The binder covers a mostly helical surface of its target, a STAS domain-containing protein from Rhodospirillales. Two target helices supply aromatic and small nonpolar side chains bordered by charged ones, and a proline-bearing loop lies alongside.

Target sequence: MQAAERTYPVDVPGVGHFVFRKRLIRDQIRIQAEAVRITGGPTDDPDLKDISLAMATLIVLIKEAPAGWNVEYLDPLDRDVSAELWKVFGALRVAEDRFRGGA

The starting design is a 90-residue minibinder that meets this surface with its second and third helices.

Starting sequence: SLLAELERIANGSFSREDMRRLMRVLYEYLNRLHASSGSGSRRARELIDELISVSGRIQFKLDFGESTDEEIKRDIRSLVRLFREYLRAQ

In silico complex, binder last:
């Protein structure tokens, strides 16, 4: 019971099988720190801010990913890679909304 | 139909809560299409991938609250155009 409530297994089309962890309050702090680390400081580029926040969320919440898939080594300026990032992020949000209980 | 609901939202008002629910339904539908697309054209498979990506970006915009409703509607209009293109590529 508790293990099932802590993780969300998701198949992401064209990417593979992921396991996400349930978001906790301490994870929000880690996500903020990772987003700042990824940008290396303040940025005025809104697309880079969005991508870095999405990347940070995945770094913190992905427990398992397909072999060879690692969000930290993706080139965020490659259009094919950023489309894959959004596909994985969308899968996480669908799982989280279903689990939140307000849906 | 799902396309009709997206068109209605694109041309009218929406609640963000209803949009999250609709994006969840859409994502699940697109996953089924992707799983069954092996006999479809290359263009149809490419359109399904693009639809999944755009829906993920919309979900990001709904979560972080920085985007206006009009910015989100532009993305929804893009979904509608891509979805129609997918249906024509069948």
């Amino acid at each position: 019971m508790q293990a099932a409530e802590r993780t969300y297994p998701v198949d992401v089309p064209g990417v593979g099988h992921f396991v996400f962890r349930k978001r906790l309050i301490r994870d929000q702090i880690r996500i903020q720190a990772e987003a700042v680390r990824i940008t290396g400081g303040p940025t005025d580029d809104p697309d880079l801010k969005d991508i870095s926040l999405a990347m940070a969320t995945l770094i913190v919440l992905i427990k398992e990913a397909p072999a060879g898939w690692n969000v930290e080594y993706l080139d965020p300026l490659d259009r094919d890679v950023s489309a894959e990032l959004w596909k994985v992020f969308g899968a996480l949000r669908v799982a989280e909304d279903r689990f939140r209980g307000g849906a | 139909s799902l396309l009709a609901e997206l068109e209605r939202i694109a041309n009218g008002s929406f609640s963000r809560e209803d949009m999250r629910r609709l994006m969840r339904v859409l994502y699940e539908y697109l996953n089924r299409l992707h799983a069954s697309s092996g006999s479809g054209s290359r263009r149809a498979r490419e359109l399904i991938d693009e639809l999944i990506s755009v829906s993920g970006r919309i979900q990001f915009k709904l979560d972080f609250g920085e985007s206006t409703d009009e910015e989100i509607k532009r993305d929804i209009r893009s979904l509608v155009r891509l979805f129609r293109e997918y249906l024509r590529a069948q």

All structures and outcomes here are computed, and none has been checked by experiment. Each design makes substitutions in the binder and is compared with the running best on which it is built.

## Design 1: S53A + F64N

Binder Ser53, in helix 3, rests on target Ala83 and hydrogen-bonds to its backbone, while Phe64, in the following loop, lies against target Leu53 and Phe89. Predicted affinity rises, and both substitutions are kept. Ala53 still touches Ala83, and Asn64 hydrogen-bonds to target Asp50. The serine's hydrogen bond appears dispensable, though either change could account for the gain.

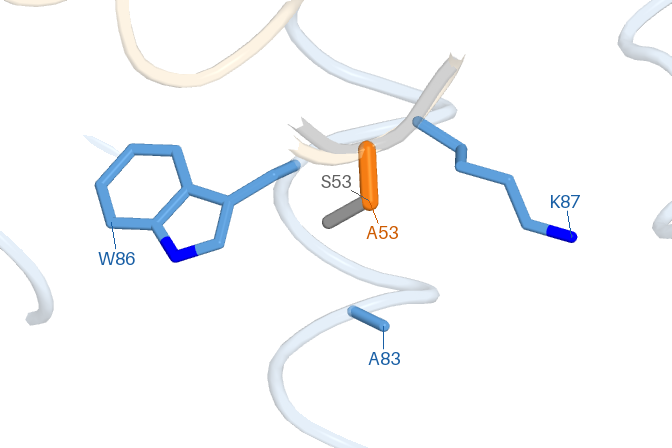
S53A beside target Ala83, Trp86 and Lys87, with the old side chain gray, the new one orange and target residues blue. These views use one predicted model apiece and draw its polar contacts as dashes; a bond that most other predictions lack is treated as absent in the text.

## Design 2: G56S + R57L + F60I

In binder helix 3, Gly56 grazes target Trp86, Phe89 and Gly90, Arg57 leans on Trp86, and Phe60 nestles among target Asp50, Leu53, Ala54, Trp86 and Phe89. Predicted affinity falls sharply, so the running best stands. The binder can no longer be placed reliably. Losing the aromatic ring or crowding the glycine's space could be responsible.

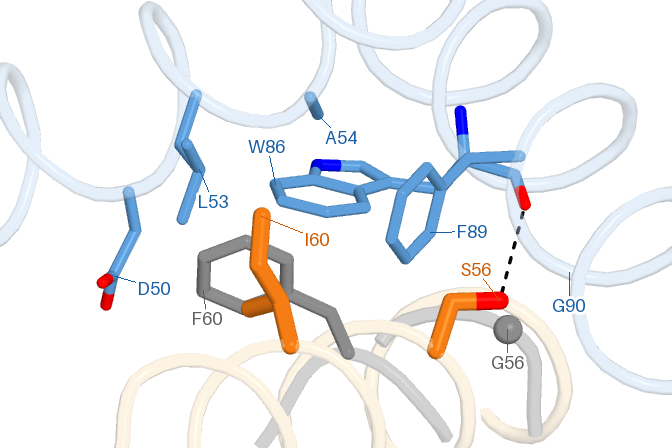
F60I and G56S with target Asp50, Leu53, Ala54, Trp86, Phe89 and Gly90.

## Design 3: E28R + D63N

Binder Glu28, in helix 2, forms a salt bridge with target Arg98, as Asp63 in helix 3 does with target Arg93. The pair is set aside after a fall in predicted affinity. Both bridges vanish, leaving Arg28 just brushing target Val94 and Asn63 hardly reaching Arg93. Removing two acids and adding a positive charge probably suits this arginine-bearing stretch poorly.

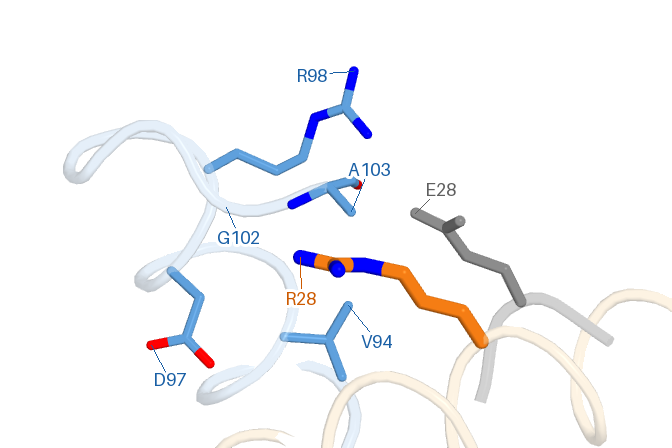
E28R with target Val94, Asp97, Arg98, Gly102 and Ala103.

## Design 4: E28W

Binder Glu28, the partner of target Arg98, now changes alone. Predicted affinity holds about level, and glutamate stays. Trp28 gives up the salt bridge and lies against target Val94, suggesting that the bridge matters little or that nonpolar contact makes up for it.

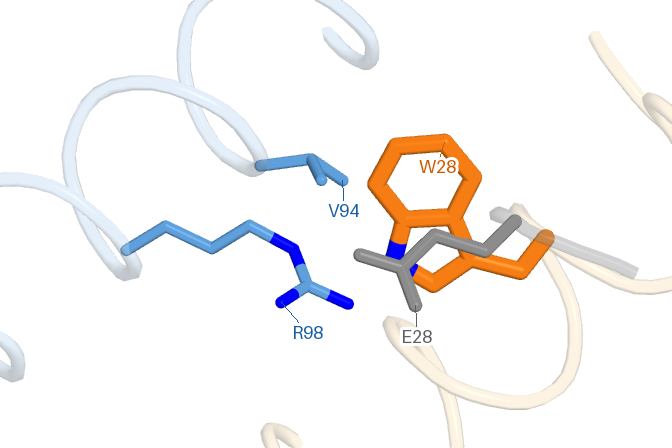
E28W with target Val94 and Arg98.

## Design 5: R24V

Arg24, in binder helix 2, lies against target Asp97. With valine there, predicted affinity rises, giving a new running best. Val24 touches the same aspartate, so the contacts do not explain the gain. A short side chain may simply lose less freedom on binding.

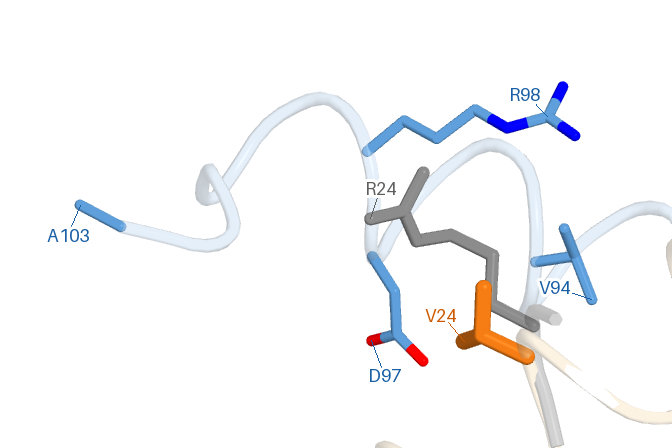
R24V with target Val94, Asp97, Arg98 and Ala103.

## Design 6: Y27K + A53E

Tyr27, in binder helix 2, covers target Gly90, Ala91 and Val94 and hydrogen-bonds to the backbone of Lys87 and Ala91. Binder Ala53 sits on target Ala83. Predicted affinity falls steeply, and neither substitution survives. No dependable model of the complex emerges, but both changes bring charge to small nonpolar patches, which may be costly.

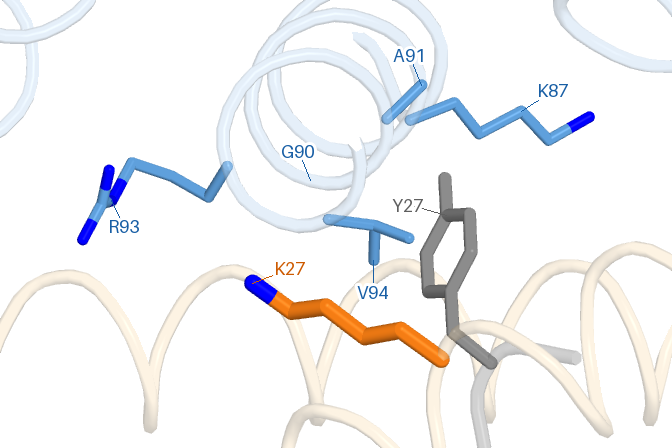
Y27K with target Lys87, Gly90, Ala91, Arg93 and Val94.

## Design 7: N31D + A53L + D63R

Binder Asn31, in helix 2, touches the target's loop at Pro13, while Ala53 meets target Ala83 and Asp63 pairs with target Arg93. A large fall in predicted affinity rules out the set, and the binding mode becomes uncertain. Repulsion between the new Arg63 and target Arg93 is plausible, although the other substitutions may contribute.

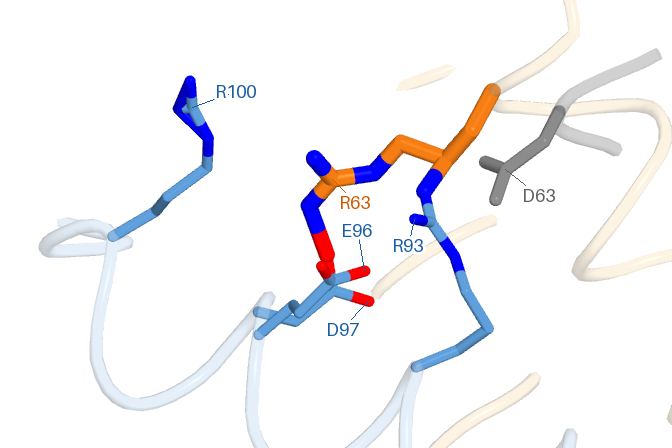
D63R with target Arg93, Glu96, Asp97 and Arg100.

## Design 8: V24I + F60Y

Binder Val24 contacts target Asp97, and Phe60 occupies the site formed by target Asp50, Leu53, Ala54, Trp86 and Phe89. Predicted affinity falls, leaving the running best unchanged. Ile24 adds contact with target Val94, while Tyr60 hydrogen-bonds to Asp50 but loses Ala54. The hydroxyl may unsettle the ring in this largely nonpolar site, though its effect is not isolated.

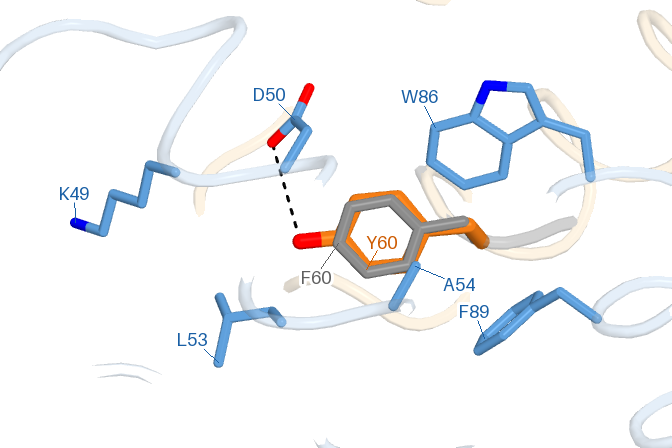
F60Y with target Lys49, Asp50, Leu53, Ala54, Trp86 and Phe89.

## Design 9: Y27H + E28D + N31V

Along binder helix 2, Tyr27 hydrogen-bonds to the target's backbone, Glu28 pairs with target Arg98, and Asn31 touches target Pro13. Predicted affinity rises, and all three substitutions carry forward.

His27 rests on target Ala91 and Val94 without the backbone bonds, Asp28 preserves the salt bridge, and Val31 offers Pro13 a nonpolar partner. Binder Val24 and Gln59 gain contact with target Val94 and Gly90 respectively, while binder Asn64 loses its hydrogen bond. Shorter side chains at 27 and 28 may let the helices settle more comfortably.

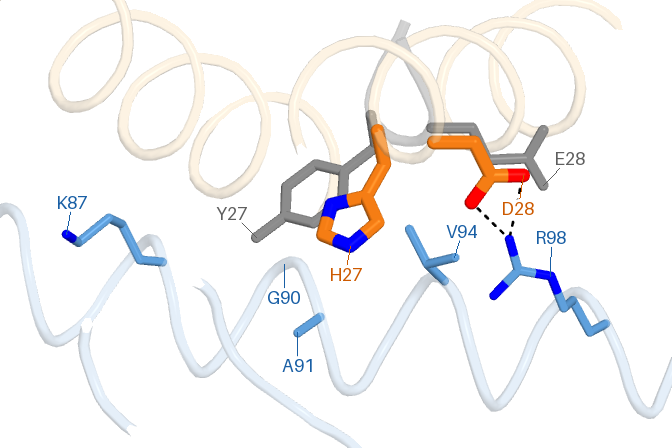
Y27H and E28D with target Lys87, Gly90, Ala91, Val94 and Arg98.

## Design 10: G56I + R57Y + E66D

Binder Gly56 and Arg57 face target Trp86, and Glu66, in the loop after helix 3, forms a salt bridge with target Lys49. Predicted affinity falls far below that of the running best, which is retained. The prediction finds no convincing placement. As in design 2, a side chain at 56 may obstruct close approach, but both designs also remove Arg57.

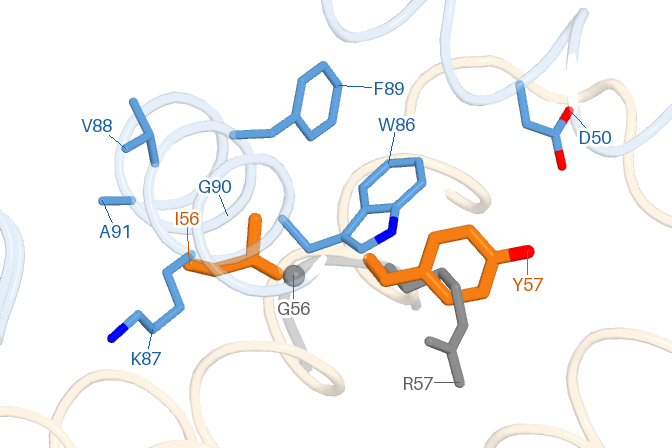
R57Y and G56I laid onto the earlier design's pose, with target Asp50, Trp86, Lys87, Val88, Phe89, Gly90 and Ala91.

## Design 11: H27F + D63E

Binder His27 sits on target Ala91 and Val94, and Asp63 pairs with target Arg93. Here predicted affinity falls, and the pair is dropped. Phe27 adds target Gly90, and Glu63 bridges to both Arg23 and Arg93 of the target. However, binder Val24 shifts from target Val94 to Asp97, and binder Gln59 loses Gly90. The larger ring may displace its neighbors.

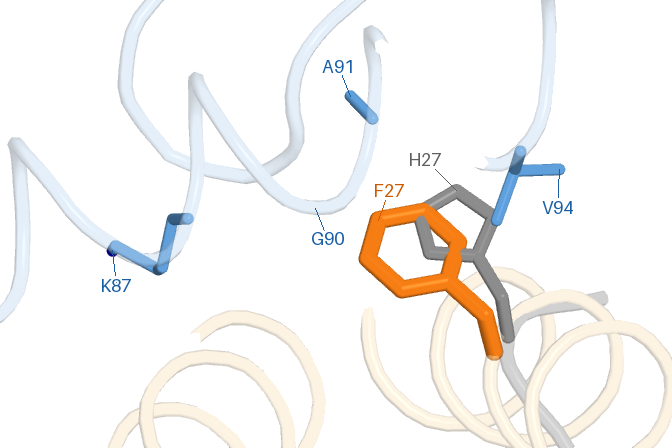
H27F with target Lys87, Gly90, Ala91 and Val94.

## Design 12: D63E

Binder Asp63, paired with target Arg93, is lengthened on its own. Predicted affinity is essentially unchanged, and the substitution is not kept. Glu63 again reaches target Arg23 as well as Arg93, to no evident benefit. This points to Phe27, alone or in combination, as the liability in design 11.

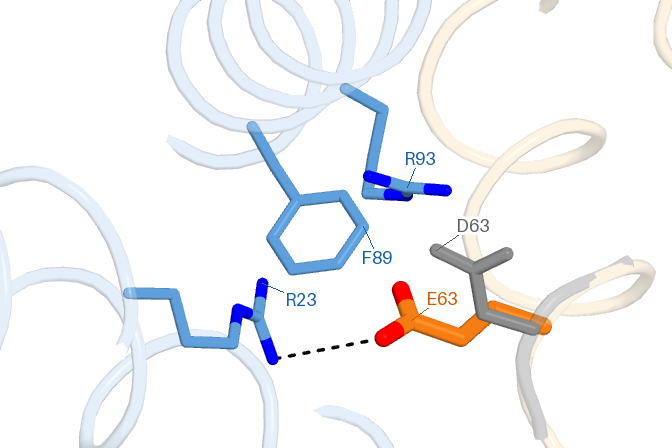
D63E with target Arg23, Phe89 and Arg93.

## Design 13: V24R + V31Q + I52F

Binder Val24 touches target Val94, Val31 touches target Pro13, and Ile52 in helix 3 meets both Pro13 and target Lys87. Little happens to predicted affinity, so the running best remains. Arg24 and Gln31 only skim the target, Phe52 keeps the isoleucine's partners, and binder Phe60 loses target Ala54. Since valine outperformed arginine in design 5, opposing effects may cancel here.

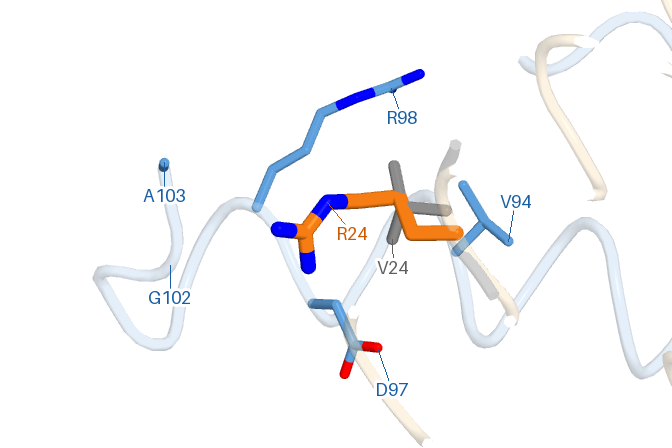
V24R with target Val94, Asp97, Arg98, Gly102 and Ala103.

## Design 14: V24F + H27D + E66Q

Binder Val24 and His27 share target Val94, His27 also covers target Ala91, and Glu66 pairs with target Lys49. The design is discarded as predicted affinity falls heavily. Phe24 moves to target Asp97, Asp27 retains only Val94, and Gln66 makes no lasting contact. Binder Val31 and Gln59 also lose their packing, although Asn64 regains its bond to target Asp50. Charge on a nonpolar patch, added bulk and the missing bridge could each play a part.

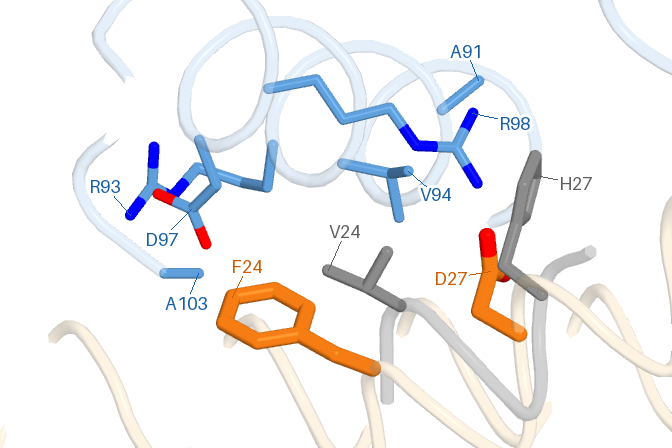
V24F and H27D with target Ala91, Arg93, Val94, Asp97, Arg98 and Ala103.

## Design 15: K61N

Lys61, in binder helix 3, makes only glancing contact with target Asp50. Predicted affinity stays about the same, and lysine is retained. Asn61 is equally peripheral, and binder Asn64 recovers its hydrogen bond to Asp50, which suggests that this bond is worth little.

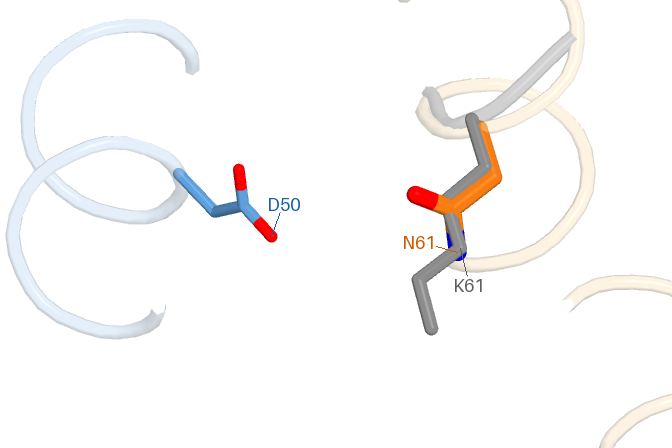
K61N with target Asp50.

## Design 16: D69Q

Asp69, in binder helix 4, has no persistent contact with the target. There is no appreciable change in predicted affinity, and the running best stands. Gln69 finds no partner either, probably because it lies too far from the interface.

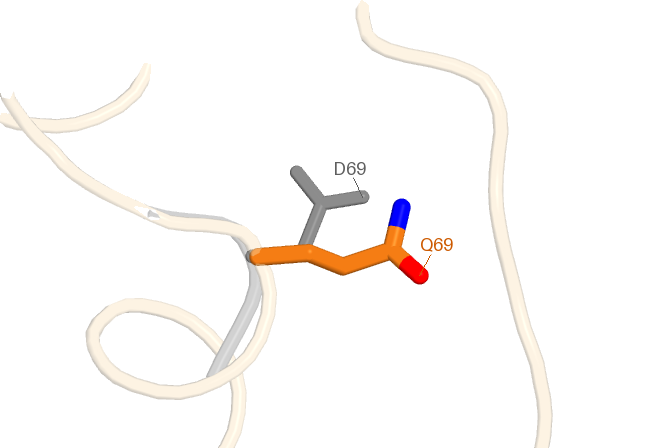
D69Q, with no target residue near enough to draw.

## Design 17: D49M + F60L + E66G

Binder Asp49, in helix 3, pairs with target Lys87, and binder Glu66 with target Lys49. Between them, Phe60 fills its nonpolar site. Predicted affinity falls a long way, and none of the changes is adopted.

Both salt bridges disappear, with Met49 lying on target Asp80 and Ala83 and Gly66 disengaged. Leu60 loses target Ala54 and Trp86, and binder His34 and Ile52 leave target Pro13. A less fully occupied site and weaker charge pairing may together loosen the interface.

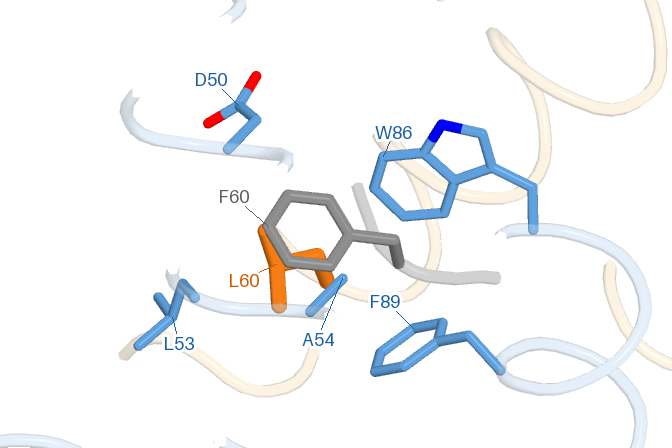
F60L with target Asp50, Leu53, Ala54, Trp86 and Phe89.

## Design 18: I52L + Q59L + D63E

On binder helix 3, Ile52 touches target Pro13 and Lys87, Gln59 lies on target Gly90 and Arg93, and Asp63 pairs with Arg93. Predicted affinity rises, and the set is adopted.

Leu52 and Glu63 keep their predecessors' partners, while Leu59 only brushes target Gly90, Arg93 and Val94. Target Asp97 gains a salt bridge from binder Arg20 and contact with binder Val24. Because D63E alone is neutral, one or both leucines are probably involved, perhaps by favoring the helix or adjusting how it sits.

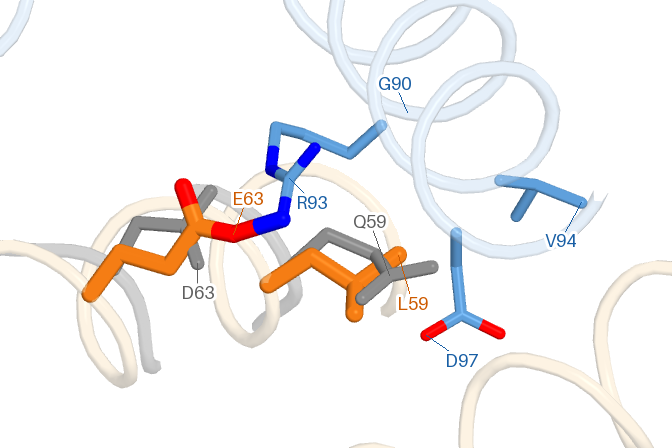
Q59L and D63E with target Gly90, Arg93, Val94 and Asp97.

## What the predictions favor

Design 18 is the best overall, with predicted affinity far above that of the start. It carries R24V + Y27H + E28D + N31V + I52L + S53A + Q59L + D63E + F64N.

Final sequence: SLLAELERIANGSFSREDMRRLMVVLHDYLVRLHASSGSGSRRARELIDELLAVSGRILFKLENGESTDEEIKRDIRSLVRLFREYLRAQ

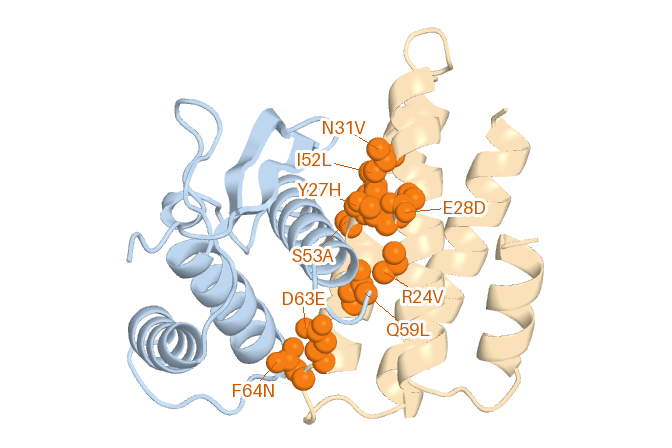
The final complex, with the target pale blue, the binder pale orange and side chains that differ from the start as orange spheres.

The predictions favor a binder with phenylalanine at 60, set against target Leu53, Ala54, Trp86 and Phe89 and accompanied by binder Gly56 and Arg57. Around this center they favor modestly sized side chains: Val24 and His27 over target Val94, Ala53 on target Ala83, and Val31 and Leu52 beside His34 at target Pro13. Acids at binder positions 28, 49, 63 and 66 meet target Arg98, Lys87, Arg93 and Lys49 respectively, and binder Arg20 meets target Asp97. Either acid serves at 63, and the one at 28 can give way to tryptophan.

The changes to avoid, each seen only alongside others, are replacing Phe60, Gly56 or Arg57, putting lysine, aspartate or phenylalanine at 27, putting a bulky residue at 53, and removing the acids at 49, 63 or 66. An extra hydrogen bond or salt bridge does not by itself ensure higher predicted affinity, and the favored designs keep the nonpolar center intact with complementary charges around it.